Q: The target is a bacterial core-binding (CB) domain-containing protein, and the binder is a nanobody, numbered sequentially along its chain.

Target: MKRFESFLAPLMEEFLTYRESQGYVLKNYKAKLQRFDDYLVENGKDSGLLDSAFFLEMRTNLKMEPVSVNITLSAVRNFFQFLVRRGYYQSNPFEMFHQ

Starting design: QVQLQESGGGLVQPGGSLRLSCAASGTNAGLDNTGWYRQAPGKERELVASISRRGGTVYAESVEGRFTISRDNVKNTLYLQMNSLKPEDTAMYYCRDFDRNSWGQGTQVTVSS

The predicted pose of the binder on its target:
Amino acid sequence: MKRFESFLAPLMEEFLTYRESQGYVLKNYKAKLQRFDDYLVENGKDSGLLDSAFFLEMRTNLKMEPVSVNITLSAVRNFFQFLVRRGYYQSNPFEMFHQ
Amino acid sequence: QVQLQESGGGLVQPGGSLRLSCAASGTNAGLDNTGWYRQAPGKERELVASISRRGGTVYAESVEGRFTISRDNVKNTLYLQMNSLKPEDTAMYYCRDFDRNSWGQGTQVTVSS
């Protein structure tokens, strides 16, 4: 089974544990977060704050159908919302794109 | 099965430093995705710092710049160097292995004059 490996890996595990405690099925979220984790590793991101420019670039660089890109970004947005609520991240980089 | 044991807590004055250790033992005791949590009386347990399998770190805003998480792959030990300690850092500190969802029993840190 592939594990999360990026600098956010421990927080991704905590987020999935939280969602399971709320009664959500994890499979879809884990798969979407795995794509994000892979992108972080492949692009050499191993620390720091990820800003809106990073995610706009990621949206362009993900090689998948537009609907799949949007679903992946939605999962990542929810993950960062969780991180901000817990005080692990300063602000949600997706906040100004919420529609 | 992995067992985690914290040590290095104690009483220290504001501005002081402590180094916490979390020793992993048992079958397959290697540490990968791990972190430190703390819980003050009457408060929820919170993540203080994490270190990923690849060595990337994340810190809570309240400790950024003052605390440093690290891991020694030879000793299978997780560390937390805590500098510039404040009374608000007073808590029971726990280590966690995220992959095995295992917790240590905790070590008390008390910062008071």

How does the nanobody sit?

A: All structures and shifts in binding here are predictions, not measurements. In CDR1, Asp32 forms a salt bridge with the target's Arg3, and Asn33 hydrogen-bonds to the target's Phe4 backbone. CDR2 covers the target's Glu5, Phe7, Pro10 and Leu11, while CDR3 reaches its Arg3, Pro10 and Glu13. Framework residues Tyr37, Leu47 and Glu61 meet the target's Glu14, Tyr88 and Gln90, respectively.

Q: Do N33D, R54P and F98L together compromise recognition of the target?

A: Yes, predicted recognition is badly compromised, and the binder cannot be placed reliably. Asn33 loses its amide, Arg54 the charge that paired with the target's Glu5, and Phe98 the ring against the target's Pro10 and Glu13. Any of these could matter.

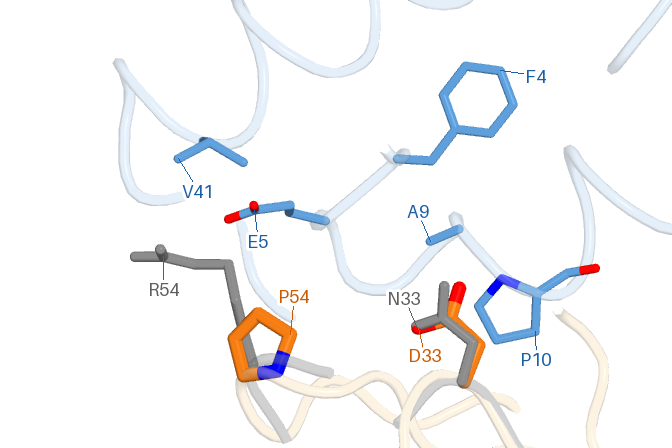
N33D and R54P, overlaid on the earlier pose, with old side chains gray, new ones orange, and target Phe4, Glu5 and Pro10 blue. Only one of the repeated predictions is pictured each time, with dashes for its possible hydrogen bonds; the description keeps to bonds found in a majority of the models.

Q: How would binding shift with Y59V and F98R?

A: It is predicted to weaken sharply, with no dependable pose. Tyr59 only grazes the target's Tyr88. Arginine at 98 might suit the target's Glu13, but could cover its Pro10 less well than a ring. The starting design remains the working design.

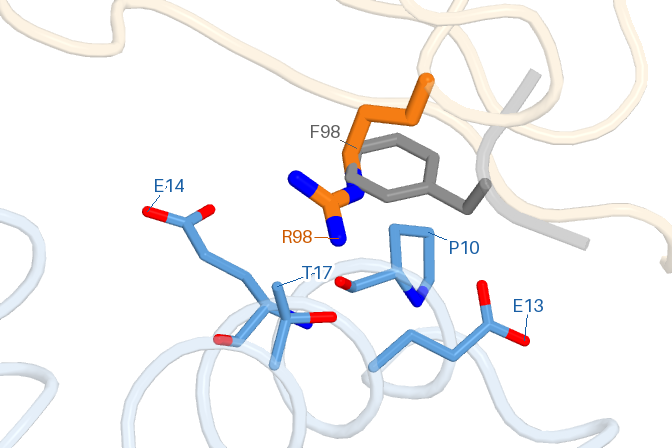
F98R beside target Pro10, Glu13 and Glu14.

Q: Does a variant with S52G, R53Q and V58F gain or lose affinity?

A: It gains predicted affinity and becomes the working design. Phe58 lies against the target's Leu11 and Tyr88, where valine met Phe7 and Leu11. Gly52 gives up a hydrogen bond to the target's Ser6, and Gln53 touches its Glu5 without the former salt bridge. The binder's Arg54 and Thr57 gain backbone hydrogen bonds to the target's Glu5 and Asp46, although Leu47 loses some contact. CDR2 may be settling closer, but no single change can be credited.

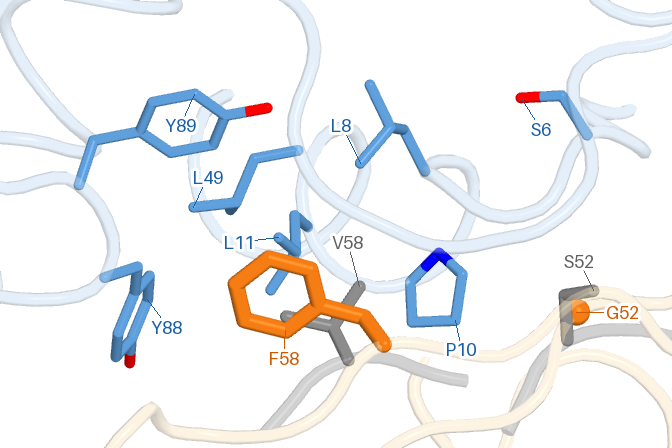
V58F and S52G with target Ser6, Pro10, Leu11 and Tyr88.

Q: Suppose someone swapped in R54K and F58Y. Would that be an upgrade?

A: No, a predicted downgrade. Lys54 keeps the salt bridge to the target's Glu5 but loses arginine's contact with its Val41. Tyr58 retains the ring contacts and adds a hydrogen bond to the target's Tyr88 backbone. Elsewhere, the binder's Asn33 and Asp99 lose some packing, so the extra bond seems insufficient compensation.

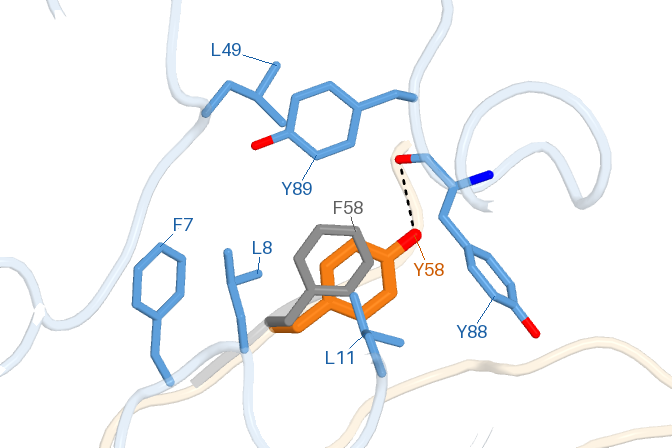
F58Y among target Phe7, Leu11 and Tyr88.

Q: Do D32T and Q53R reduce the binder's hold?

A: Yes, the predicted hold is greatly reduced. Thr32 loses the salt bridge to the target's Arg3, while Arg53 brings a positive charge beside that same residue. Lost attraction and added repulsion plausibly outweigh Arg53's new hydrogen bond to the target's Phe4 backbone. The binder's Arg54 also loses its backbone bond.

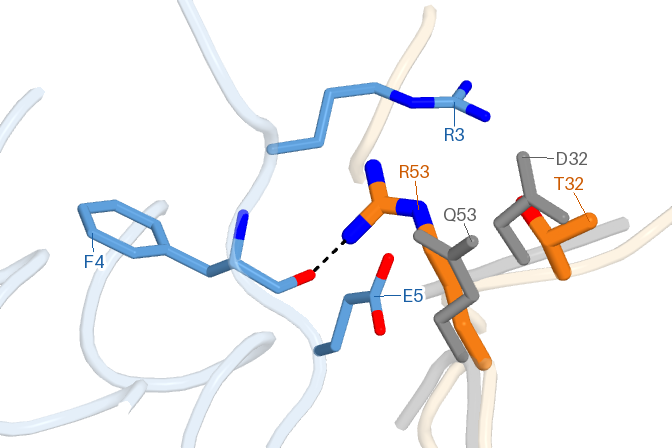
Q53R and D32T near target Arg3, Phe4 and Glu5.

Q: Where does a variant with I51K, R54K and F98Y stand against the working design?

A: Far behind in predicted binding, without a trustworthy pose. Ile51 hardly meets the target and may support CDR2 from within, a poor role for lysine. Changing Arg54 and Phe98 also alters side chains that touch the target, so the cause is unresolved.

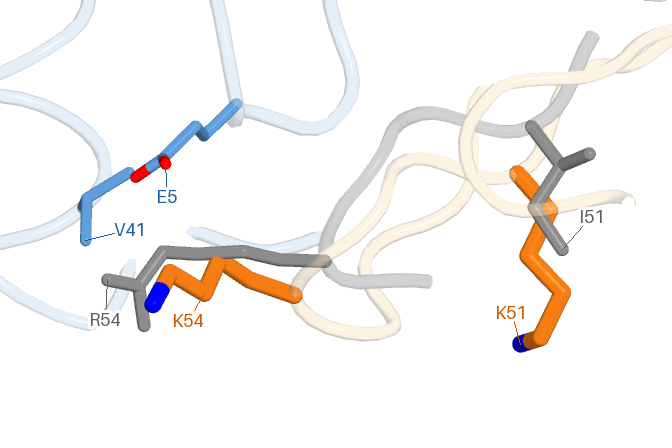
R54K and I51K with target Glu5 and Val41.

Q: Do R54N, T57H and F98L compromise recognition?

A: Yes, severely, in a prediction that leaves the pose uncertain. Asparagine cannot reproduce Arg54's salt bridge to the target's Glu5. Histidine might disturb Thr57's backbone bond to the target's Asp46, and leucine offers a different shape from Phe98.

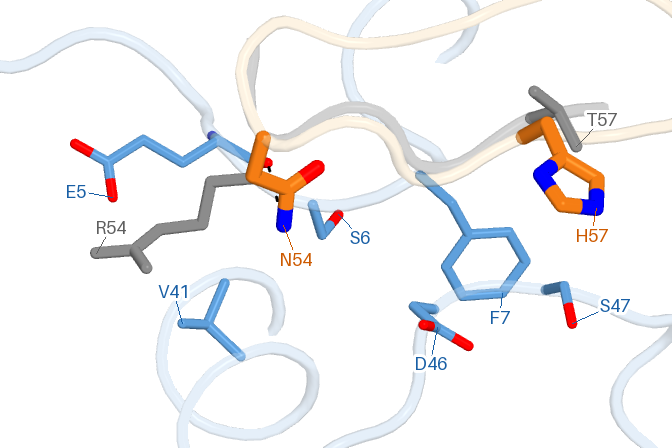
T57H and R54N near target Glu5, Val41 and Asp46.

Q: How would binding shift with G52D, F58P and F98Y?

A: It is expected to weaken greatly, and no convincing complex emerges. Aspartate adds bulk and negative charge near the target's Glu5. Proline removes the Phe58 ring from the target's Leu11 and Tyr88 and constrains the backbone. Tyrosine's contribution cannot be separated.

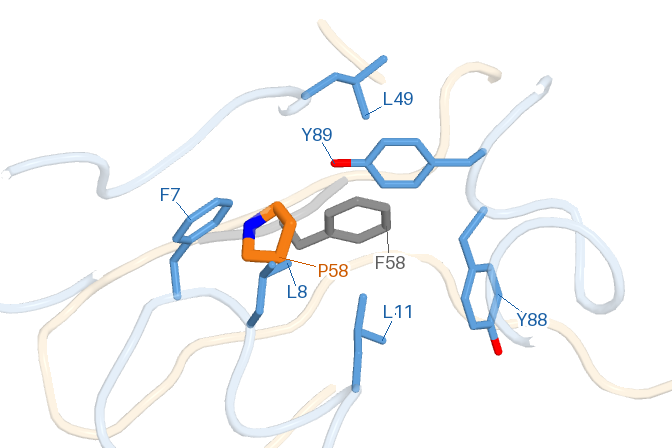
F58P, overlaid on the earlier pose, with target Leu11 and Tyr88.

Q: Does D99T gain or lose affinity?

A: It gains predicted affinity and is carried forward. Asp99 formed a salt bridge with the target's Arg3 but also sat near its negatively charged Glu13. Neutral threonine still touches Arg3, suggesting that relieving the repulsion is worth more than the salt bridge.

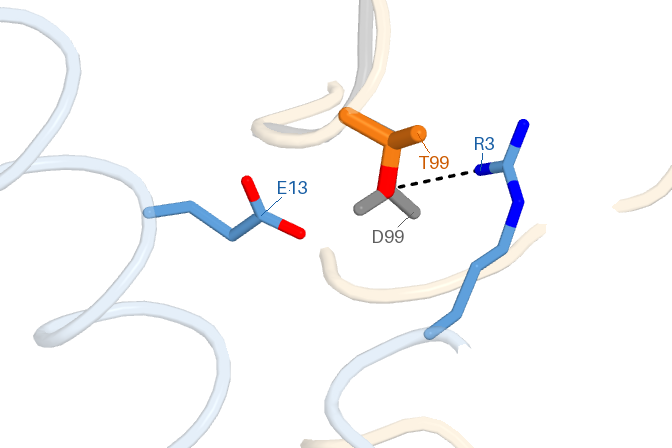
D99T with target Arg3 and Glu13.

Q: Would swapping in G56I and T57V be an upgrade?

A: No, a large predicted downgrade, with no reliable placement. Gly56 just brushes the target's Phe7 and Asp46, and Thr57 bonds to the Asp46 backbone. Branched hydrophobic side chains may crowd or reshape this turn.

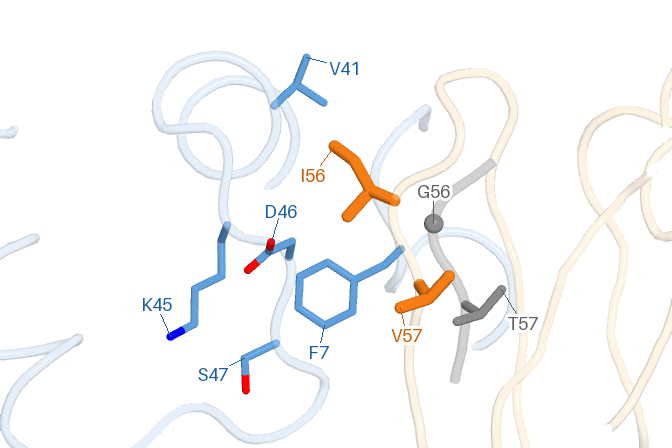
G56I and T57V near target Phe7 and Asp46.

Q: Does G56L alone reduce the hold?

A: Yes, the computed hold drops steeply and the pose becomes uncertain. This isolates Gly56, whose light contact with the target does not imply spare room. The turn probably needs glycine's small size or backbone freedom.

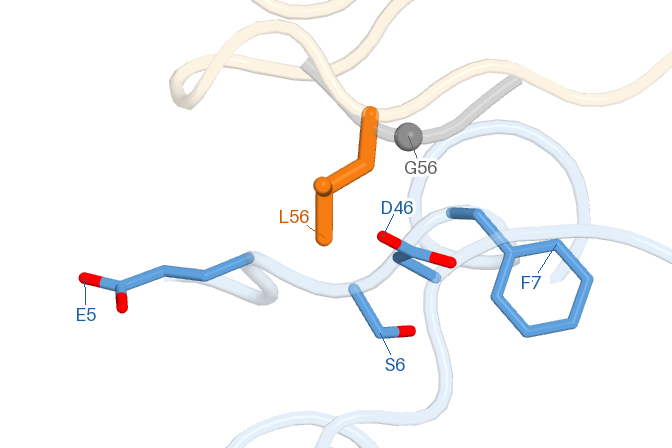
G56L beside target Glu5, Phe7 and Asp46.

Q: Where does a variant with Q53R, F58N and T99D stand?

A: Far behind the working design in predicted binding, with no settled pose. Asn58 puts a small polar group where a ring met the target's Leu11 and Tyr88. Asp99 restores the charge disfavored earlier, while Arg53 may again approach the target's Arg3.

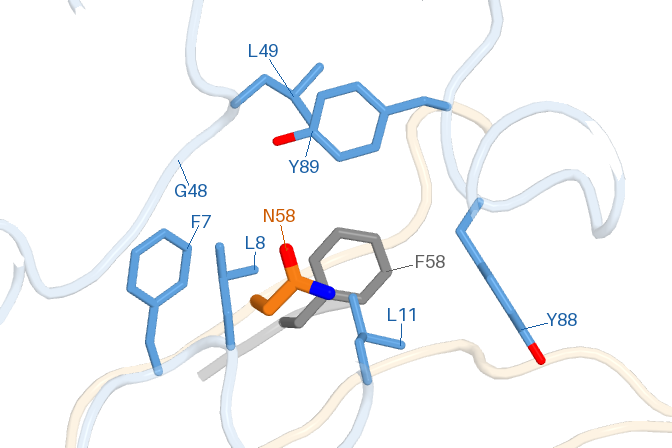
F58N among target Phe7, Leu11 and Tyr88.

Q: Do S50A and F98T compromise recognition?

A: No, predicted recognition improves, and both join the working design. Ala50 keeps serine's contact with the target's Pro10, a nonpolar ring that should suit a methyl group. Thr98 gives up phenylalanine's contact with the target's Glu14, still meets its Pro10 and Glu13, and adds a hydrogen bond to Glu13. The binder's Leu47 regains a backbone bond to the target's Tyr88. Neither change is isolated.

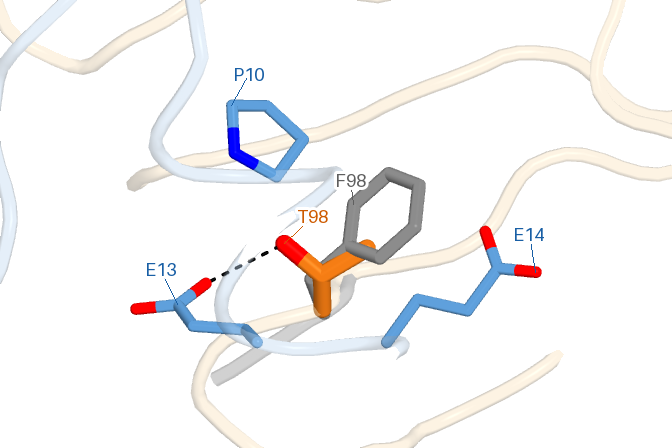
F98T against target Pro10, Glu13 and Glu14.

Q: How would binding shift with R96E?

A: It is predicted to weaken drastically, leaving no credible pose. Arg96 makes only glancing contact with the target's Glu14 and Thr17. Reversing its charge probably turns attraction into repulsion along this acidic helix.

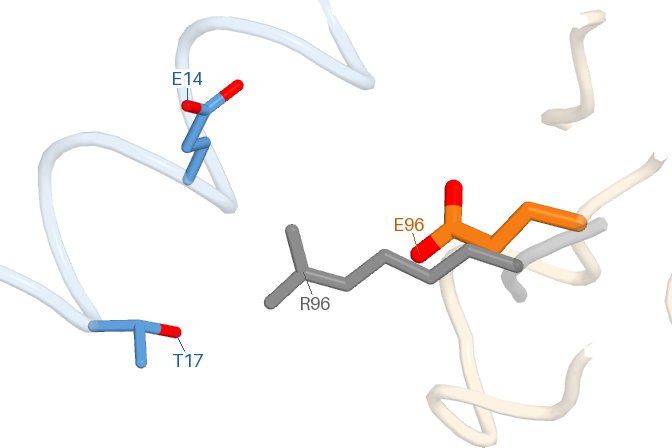
R96E near target Glu14 and Thr17.

Q: Does G52N gain or lose affinity?

A: It loses a great deal of predicted affinity, and its placement is unreliable. Gly52 skims the target's Glu5, Ser6 and Pro10. Serine fitted in the starting design, but the larger asparagine may keep CDR2 from lying close.

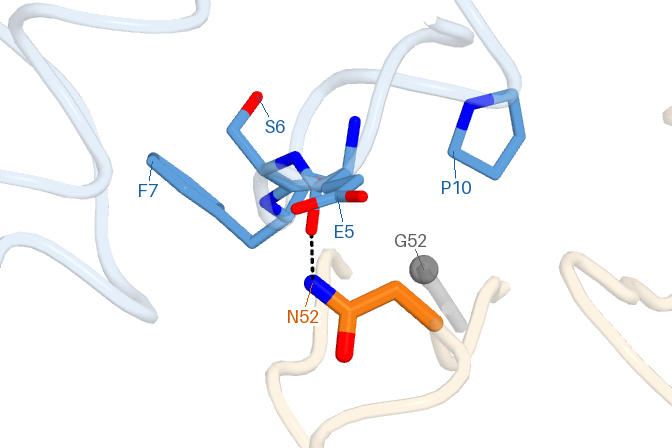
G52N with target Glu5, Ser6 and Pro10.

Q: Would D32N, N33Q and N101D be an upgrade?

A: No, a steep predicted downgrade, with the pose unresolved. Asn32 lacks the charge for the target's Arg3. Glutamine lengthens the Asn33 side chain, which bonded to the target's Phe4 backbone and Glu13. Asp101 adds negative charge near the target's Thr17, on the acidic helix. Each could contribute.

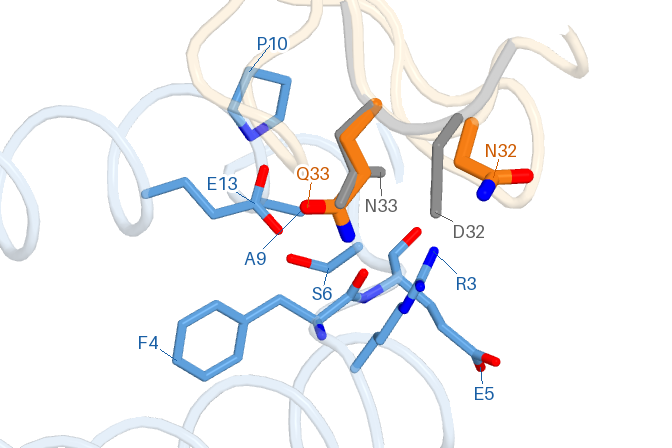
N33Q and D32N, overlaid on the earlier pose, with target Arg3, Phe4 and Glu13.

Q: Which design comes out best overall?

A: The one carrying S50A, S52G, R53Q, V58F, F98T and D99T. Its predicted binding is far better than the start's, with a confidently modelled interface in which both Thr98 and Thr99 hydrogen-bond to the target's Glu13.

Final design: QVQLQESGGGLVQPGGSLRLSCAASGTNAGLDNTGWYRQAPGKERELVAAIGQRGGTFYAESVEGRFTISRDNVKNTLYLQMNSLKPEDTAMYYCRDTTRNSWGQGTQVTVSS

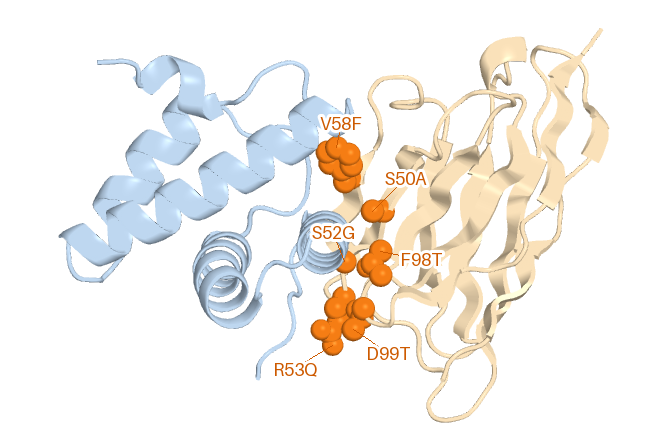
The whole final complex, target pale blue and binder pale orange, with side chains that differ from the start as orange spheres.

Q: What does this target want from a binder?

A: The predictions favor Asp32 opposite the target's Arg3, Asn33 at its Phe4 backbone, and Arg54 spanning its Glu5 and Val41. They favor phenylalanine at binder position 58 against the target's Leu11 and Tyr88, alanine at 50 against its Pro10, and neutral hydrogen-bonding side chains at 98 and 99 beside its Glu13. The binder's Tyr37, Leu47, Thr57 and Glu61 complete the interface. Many of these preferences rest on grouped changes.

The clearest lessons come from single changes, where the predictions favor keeping glycine at binder positions 52 and 56 and avoiding negative charge at 96 and 99, near the target's glutamates. Less directly, they argue against new positive charge beside the target's Arg3.